Researcher: A tryptophan sits on a helix at this site, on a toxin from Bacteroidota. The binder is a nanobody, and both chains are numbered sequentially.

Target: MSYKISSKARLDLISIWEFTKENWSTQQADRYYQIIVDKFIEISSHPDLGKNYDDLRTGYRGIIVKSHIIFYRISPQNSIEIIRILHQRMDYKTRLAD

Starting nanobody: QVQLQESGGGLVQAGGSLRLSCAASGTISSSNGMGWYRQAPGKEREFVATIIFSTLTNYADSVKGRFTISRDNAKNTVYLQMNSLKPEDTAVYYCAVQRGLLDTSVGSVEYWGQGTQVTVSS

Predicted starting complex, target first:
Amino acid sequence: MSYKISSKARLDLISIWEFTKENWSTQQADRYYQIIVDKFIEISSHPDLGKNYDDLRTGYRGIIVKSHIIFYRISPQNSIEIIRILHQRMDYKTRLAD
Amino acid sequence: QVQLQESGGGLVQAGGSLRLSCAASGTISSSNGMGWYRQAPGKEREFVATIIFSTLTNYADSVKGRFTISRDNAKNTVYLQMNSLKPEDTAVYYCAVQRGLLDTSVGSVEYWGQGTQVTVSS
């Protein structure tokens, strides 16, 4: 029961915190950060919960949390790697190619 | 490349207070977790408190309501205010820096301080 987080996903998470703080409150930013990280733990226990996104990138799965999608893949040792955390209105094809 | 310098430990009577400080050298983002762990003689190192973004805190159940963690990001310094101290709080207290997720395990720590002794006499 473990996960790894990519450098880009870590920056995504920080950006989400900063955006939420600026547009709502520090308390809501902290709460949303915790909700997202708790979802990483849930995915680690149940990697098949996310939708298949093979059409976008082979092996990618995605799961919705609030206004964002957590993109992840399952590694060989039955752990997950969090790839990106993107707003639902973003162009996933372009952002995942980065 | 981060070095951590703890201060503020010492001997205090039960019911008393101490304030620990930990200054970090090098660059630390507000998104890194900073926190405190402790190790009593003959026991494993255990989580005490952590803080991310200077506001997102987490505490071990044994210290909730008595200890308060705070952080000054401009000074790269984390503080632990310890009130209502008990003999069971006697331990070496270690400052720690993490990668900013809410993982409180010892394995999530990237950098450790040298530790500072806190002794609470009855």

Modeller: That is the target's Trp17. The site also includes its Arg10, Leu13, Ile14, Thr26, Asp30, Tyr33, Gln34 and Val37 on helices, and Tyr3 and Ile5 on a strand. All structures and binding changes here are computed, not measured. Each trial mutates the best nanobody so far, the parent.

Researcher: In CDR2, Thr55 rests against the target's Thr26 and hydrogen-bonds to its Asp30. With T55R, would binding suffer?

Modeller: Yes, predicted binding suffers badly, and the complex can't be modelled reliably. Arginine could in principle pair with aspartate, but it probably can't replace threonine's compact fit and short-range hydrogen bond.

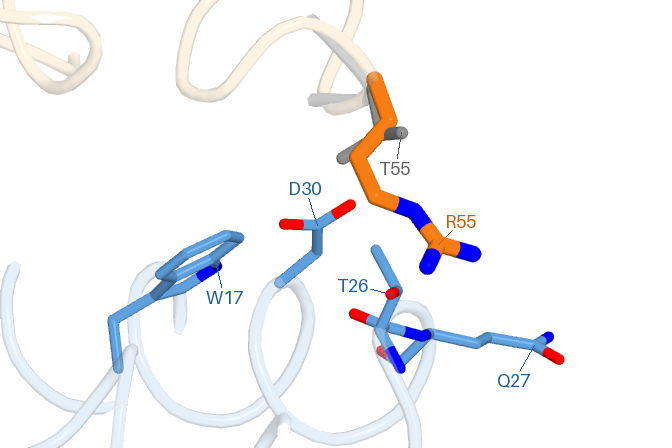
T55R overlaid on the parent's pose, with the old side chain gray, the new one orange, and target Trp17, Thr26, Gln27 and Asp30 blue. Each close-up shows one of several predicted models, with close polar atoms joined by dashes; the text counts only contacts that most of the models share.

Researcher: Gly100 in CDR3 hydrogen-bonds through its backbone to the target's Tyr33. Does the G100S variant bind less well than the parent?

Modeller: Yes, less well in the prediction, with its placement uncertain. A side chain may crowd this spot or disfavor a backbone shape that glycine allows.

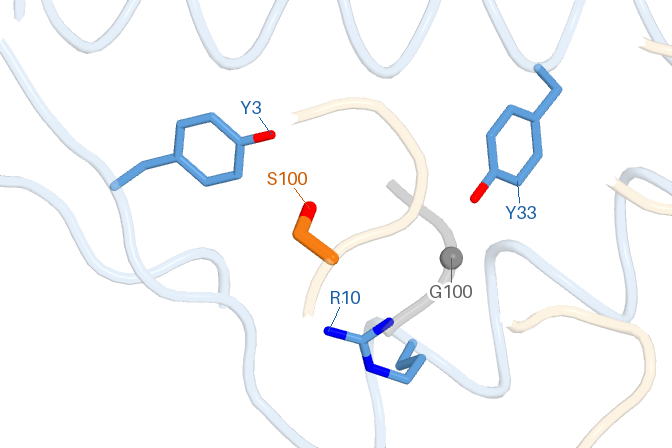
G100S on the parent's pose, with target Tyr3, Arg10 and Tyr33.

Researcher: Ser105 in CDR3 has no consistent contact with the target. Is S105G harmful or helpful?

Modeller: Harmful, the model predicts, and no dependable binding mode emerges. Contacts don't explain this; glycine might make the loop too flexible.

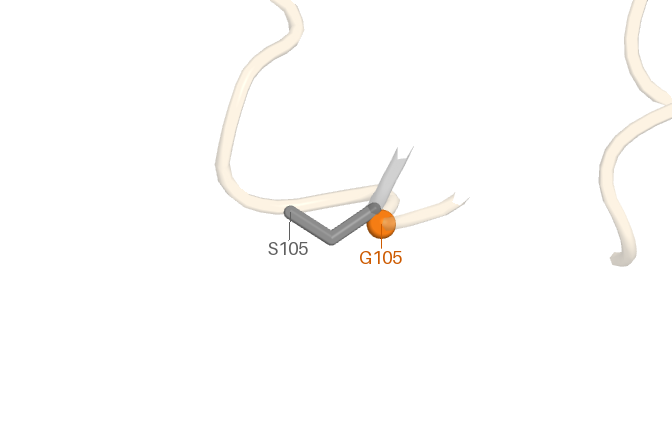
S105G on the parent's pose, with no target residue near enough to show.

Researcher: Back at Thr55, beside the target's Thr26 and Asp30, how does T55H look?

Modeller: Poor; predicted binding deteriorates sharply and the arrangement is unresolved. Histidine can donate a hydrogen bond, but its ring probably can't do so from where threonine's hydroxyl sits.

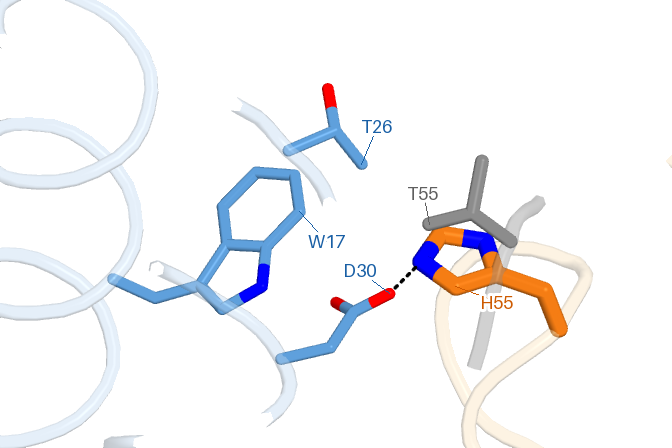
T55H with target Trp17, Thr26 and Asp30.

Researcher: T55K puts a flexible amine in place of that threonine's link to the target's Asp30. I'm curious whether it holds the target more firmly.

Modeller: No, much less firmly by prediction, again without a trustworthy structure. As with arginine, a complementary charge seems unable to make up for the lost fit.

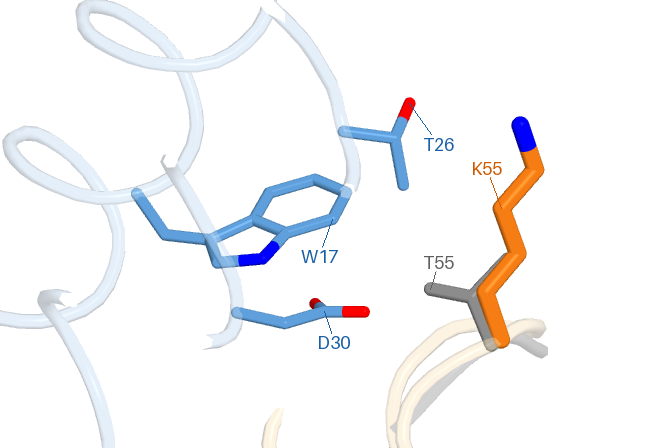
T55K on the parent's pose, with target Trp17, Thr26 and Asp30.

Researcher: Phe53 in CDR2 lies against the target's Trp17 and Tyr33. Can F53D be regarded as beneficial?

Modeller: No, it is predicted to be highly detrimental, leaving the docking uncertain. Aspartate likely forfeits the aromatic packing and brings a charge close to nonpolar rings.

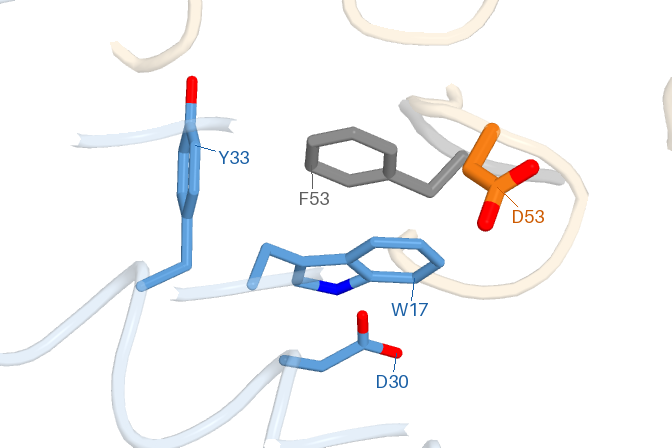
F53D on the parent's pose, with target Trp17, Asp30 and Tyr33.

Researcher: Leu101 in CDR3 touches the target's Tyr3. If L101E were made, would binding suffer?

Modeller: Yes, it is expected to, and the new contacts can't be assigned with confidence. This patch is largely hydrophobic, so a carboxylate probably gives up water for little in return.

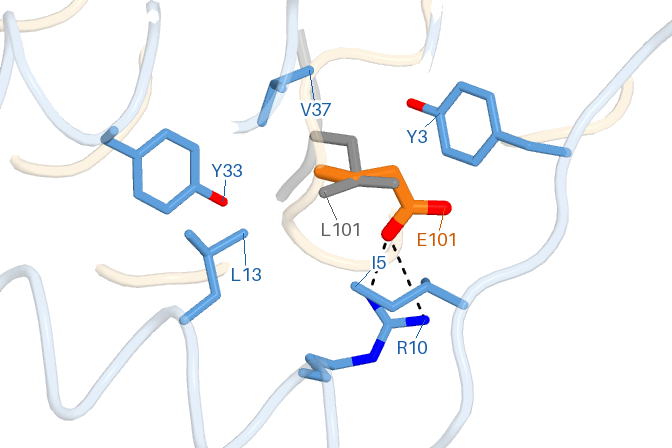
L101E with target Tyr3, Ile5, Arg10, Leu13, Tyr33 and Val37.

Researcher: Arg99 in CDR3 makes a backbone hydrogen bond to the target's Arg10, with their positive charges close together. Does R99S bind less well than the parent?

Modeller: No, it is predicted to bind far better, and becomes the parent. Ser99 keeps the backbone bond while shedding the charge, so relief of repulsion is the likely reason.

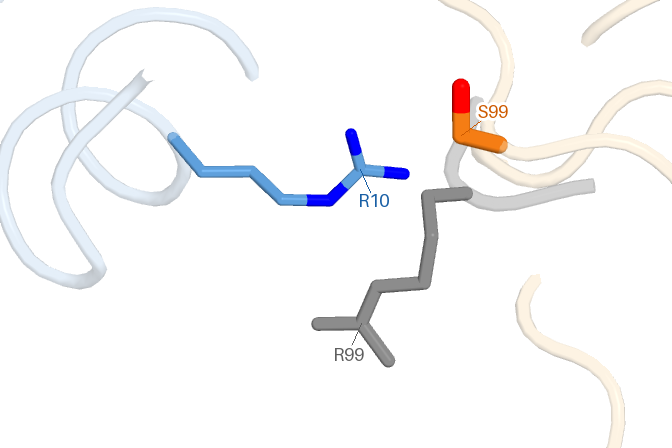
R99S with target Arg10.

Researcher: In this parent, Leu102 in CDR3 sits against the target's Gln34 and Val37. Is L102K harmful or helpful?

Modeller: Very harmful in the model, which finds no convincing placement. Lysine's charged, unbranched chain is probably a poor substitute for leucine against valine.

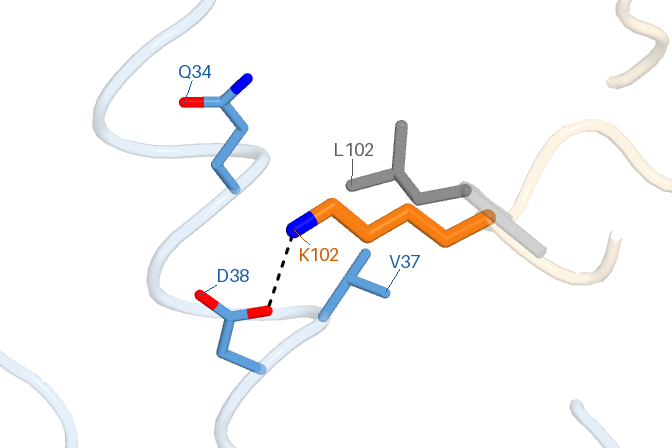
L102K with target Gln34, Val37 and Asp38.

Researcher: Asn32 in CDR1 only grazes the target's Arg10. How does N32E look?

Modeller: Unremarkable, with predicted binding about unchanged, so it isn't kept. Glu32 still just brushes Arg10, perhaps too loosely for opposite charges to help. The binder's Leu102 picks up contact with the target's Tyr33, to no evident benefit.

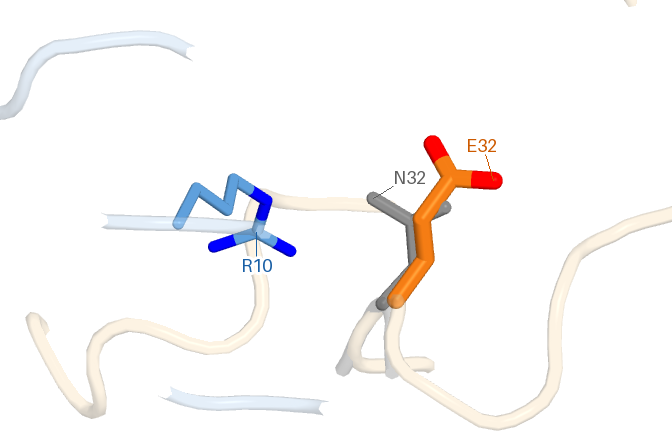
N32E with target Arg10.

Researcher: F53I keeps a hydrophobic residue where Phe53 meets the target's Trp17 and Tyr33. Does it grip more firmly than the parent?

Modeller: No, the predicted grip is far weaker and the geometry doubtful. Since both isoleucine and aspartate lose, I infer that the broad, flat ring matters beyond hydrophobicity alone.

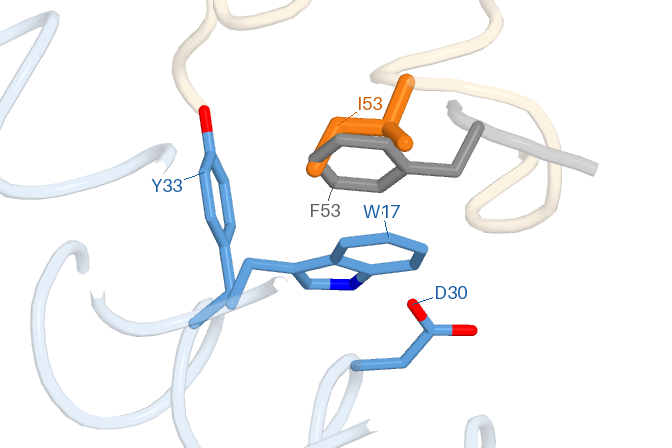
F53I with target Trp17, Asp30 and Tyr33.

Researcher: T55G removes the side chain that meets the target's Thr26 and Asp30. Can that be considered beneficial?

Modeller: No, it is strongly detrimental in the prediction, with no settled structure. Excess bulk can't explain this one. What all four replacements lack is threonine's small, branched, hydroxyl-bearing side chain, which likely supplies packing and hydrogen bonding together.

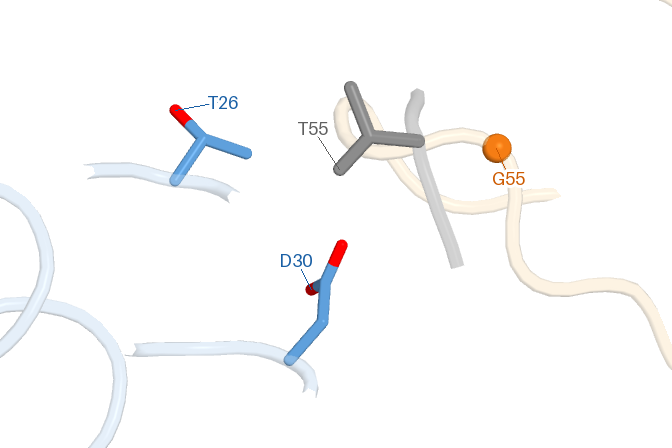
T55G with target Thr26 and Asp30.

Researcher: Ile52 in CDR2 makes only glancing contact with the target's Tyr33. With I52V, would binding suffer?

Modeller: No, predicted binding actually improves, and the parent now carries R99S/I52V. Val52 has no persistent target contact, while the binder's Leu102 regains Tyr33. The smaller residue may let the loops settle better, but N32E brought the same contact without a gain, so contacts don't fully explain it.

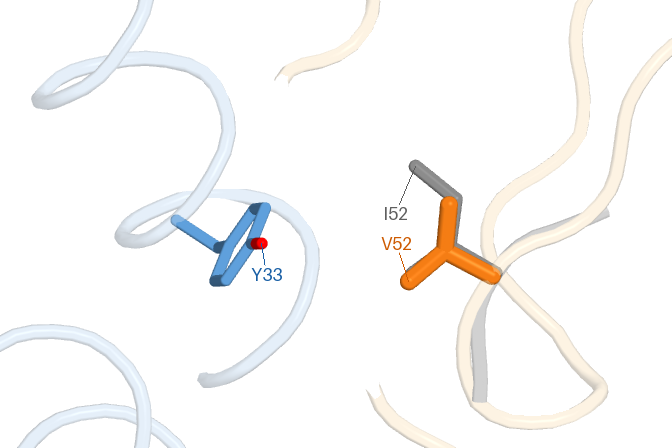
I52V with target Tyr33.

Researcher: Leu56 in CDR2 leans on the target's Asp30 and Tyr33. Does L56G bind less well than the parent?

Modeller: Yes, far less well as modelled, and its orientation is unclear. Glycine presumably leaves a gap where leucine covered the helix.

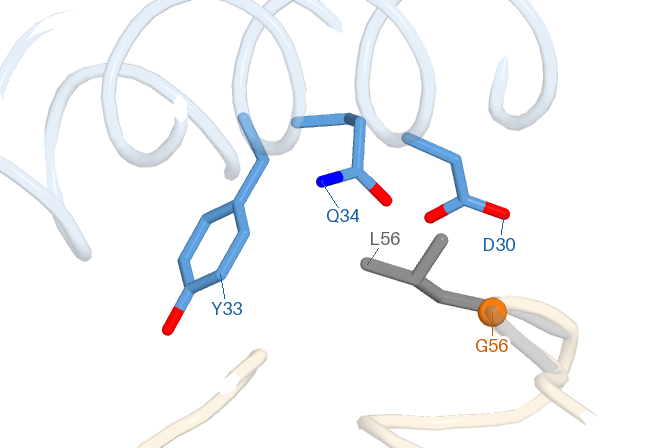
L56G on the parent's pose, with target Asp30, Tyr33 and Gln34.

Researcher: L56K instead offers a long, positive side chain where leucine touches the target's Asp30 and Tyr33. Harmful or helpful?

Modeller: Harmful, with a large predicted loss and no reliable complex. Together with glycine, this suggests that the position needs leucine's nonpolar bulk, despite the acid next door.

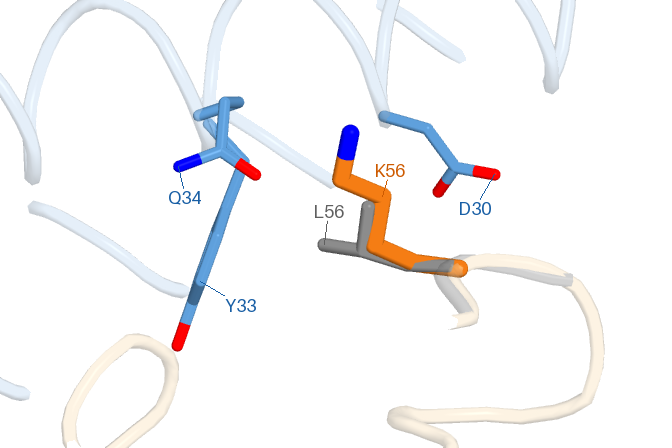
L56K on the parent's pose, with target Asp30, Tyr33 and Gln34.

Researcher: Leu102 now contacts the target's Tyr33, Gln34 and Val37. How does L102S look?

Modeller: Poor; computed binding falls steeply, and the binding mode is uncertain. Serine is small and lysine long, but both lack the branched hydrophobic end that probably fills this spot.

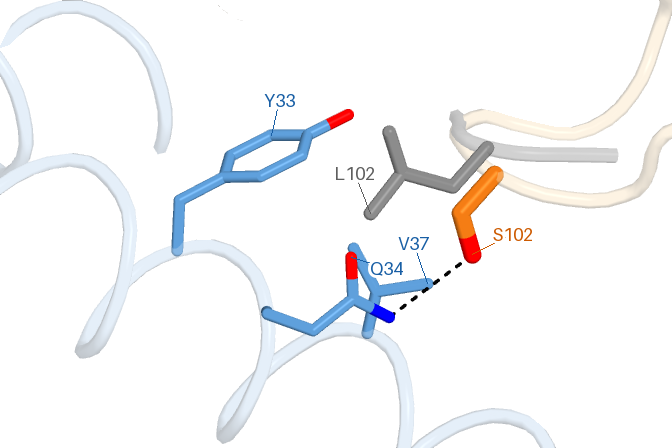
L102S with target Tyr33, Gln34 and Val37.

Researcher: Which design is best overall?

Modeller: The one with R99S/I52V. It is predicted to bind far better than the start, with moderate confidence in the modelled interface.

Final nanobody: QVQLQESGGGLVQAGGSLRLSCAASGTISSSNGMGWYRQAPGKEREFVATIVFSTLTNYADSVKGRFTISRDNAKNTVYLQMNSLKPEDTAVYYCAVQSGLLDTSVGSVEYWGQGTQVTVSS

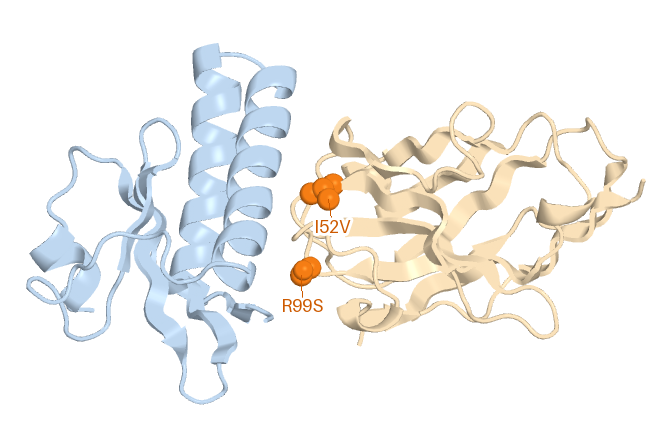
The final complex, with the target pale blue, the binder pale orange, and the changed side chains, Val52 and Ser99, as orange spheres.

Researcher: What does this target want from a binder?

Modeller: The predictions favor close, mostly nonpolar packing around its Tyr33. In CDR2, that means aromatic Phe53 against the target's Trp17 and Tyr33, Leu56 over its Asp30 and Tyr33, and compact Thr55 touching its Thr26 and hydrogen-bonding to Asp30. Valine is preferred to isoleucine at binder position 52.

In CDR3, they favor small, uncharged Ser99 and side-chain-free Gly100, whose backbones bond to the target's Arg10 and Tyr33 respectively. Hydrophobic Leu101 meets the target's Ile5 in the final model, having started on Tyr3, and Leu102 covers its Tyr33, Gln34 and Val37. The binder's Ser31 touches the target's Ile14, though its importance is untested.

The predictions argue against a positive side chain beside the target's Arg10, against trading fitted residues for charges to reach its Asp30, and against shrinking or charging the hydrophobic contacts. Even the binder's Ser105, with no steady contact, is better kept than changed to glycine.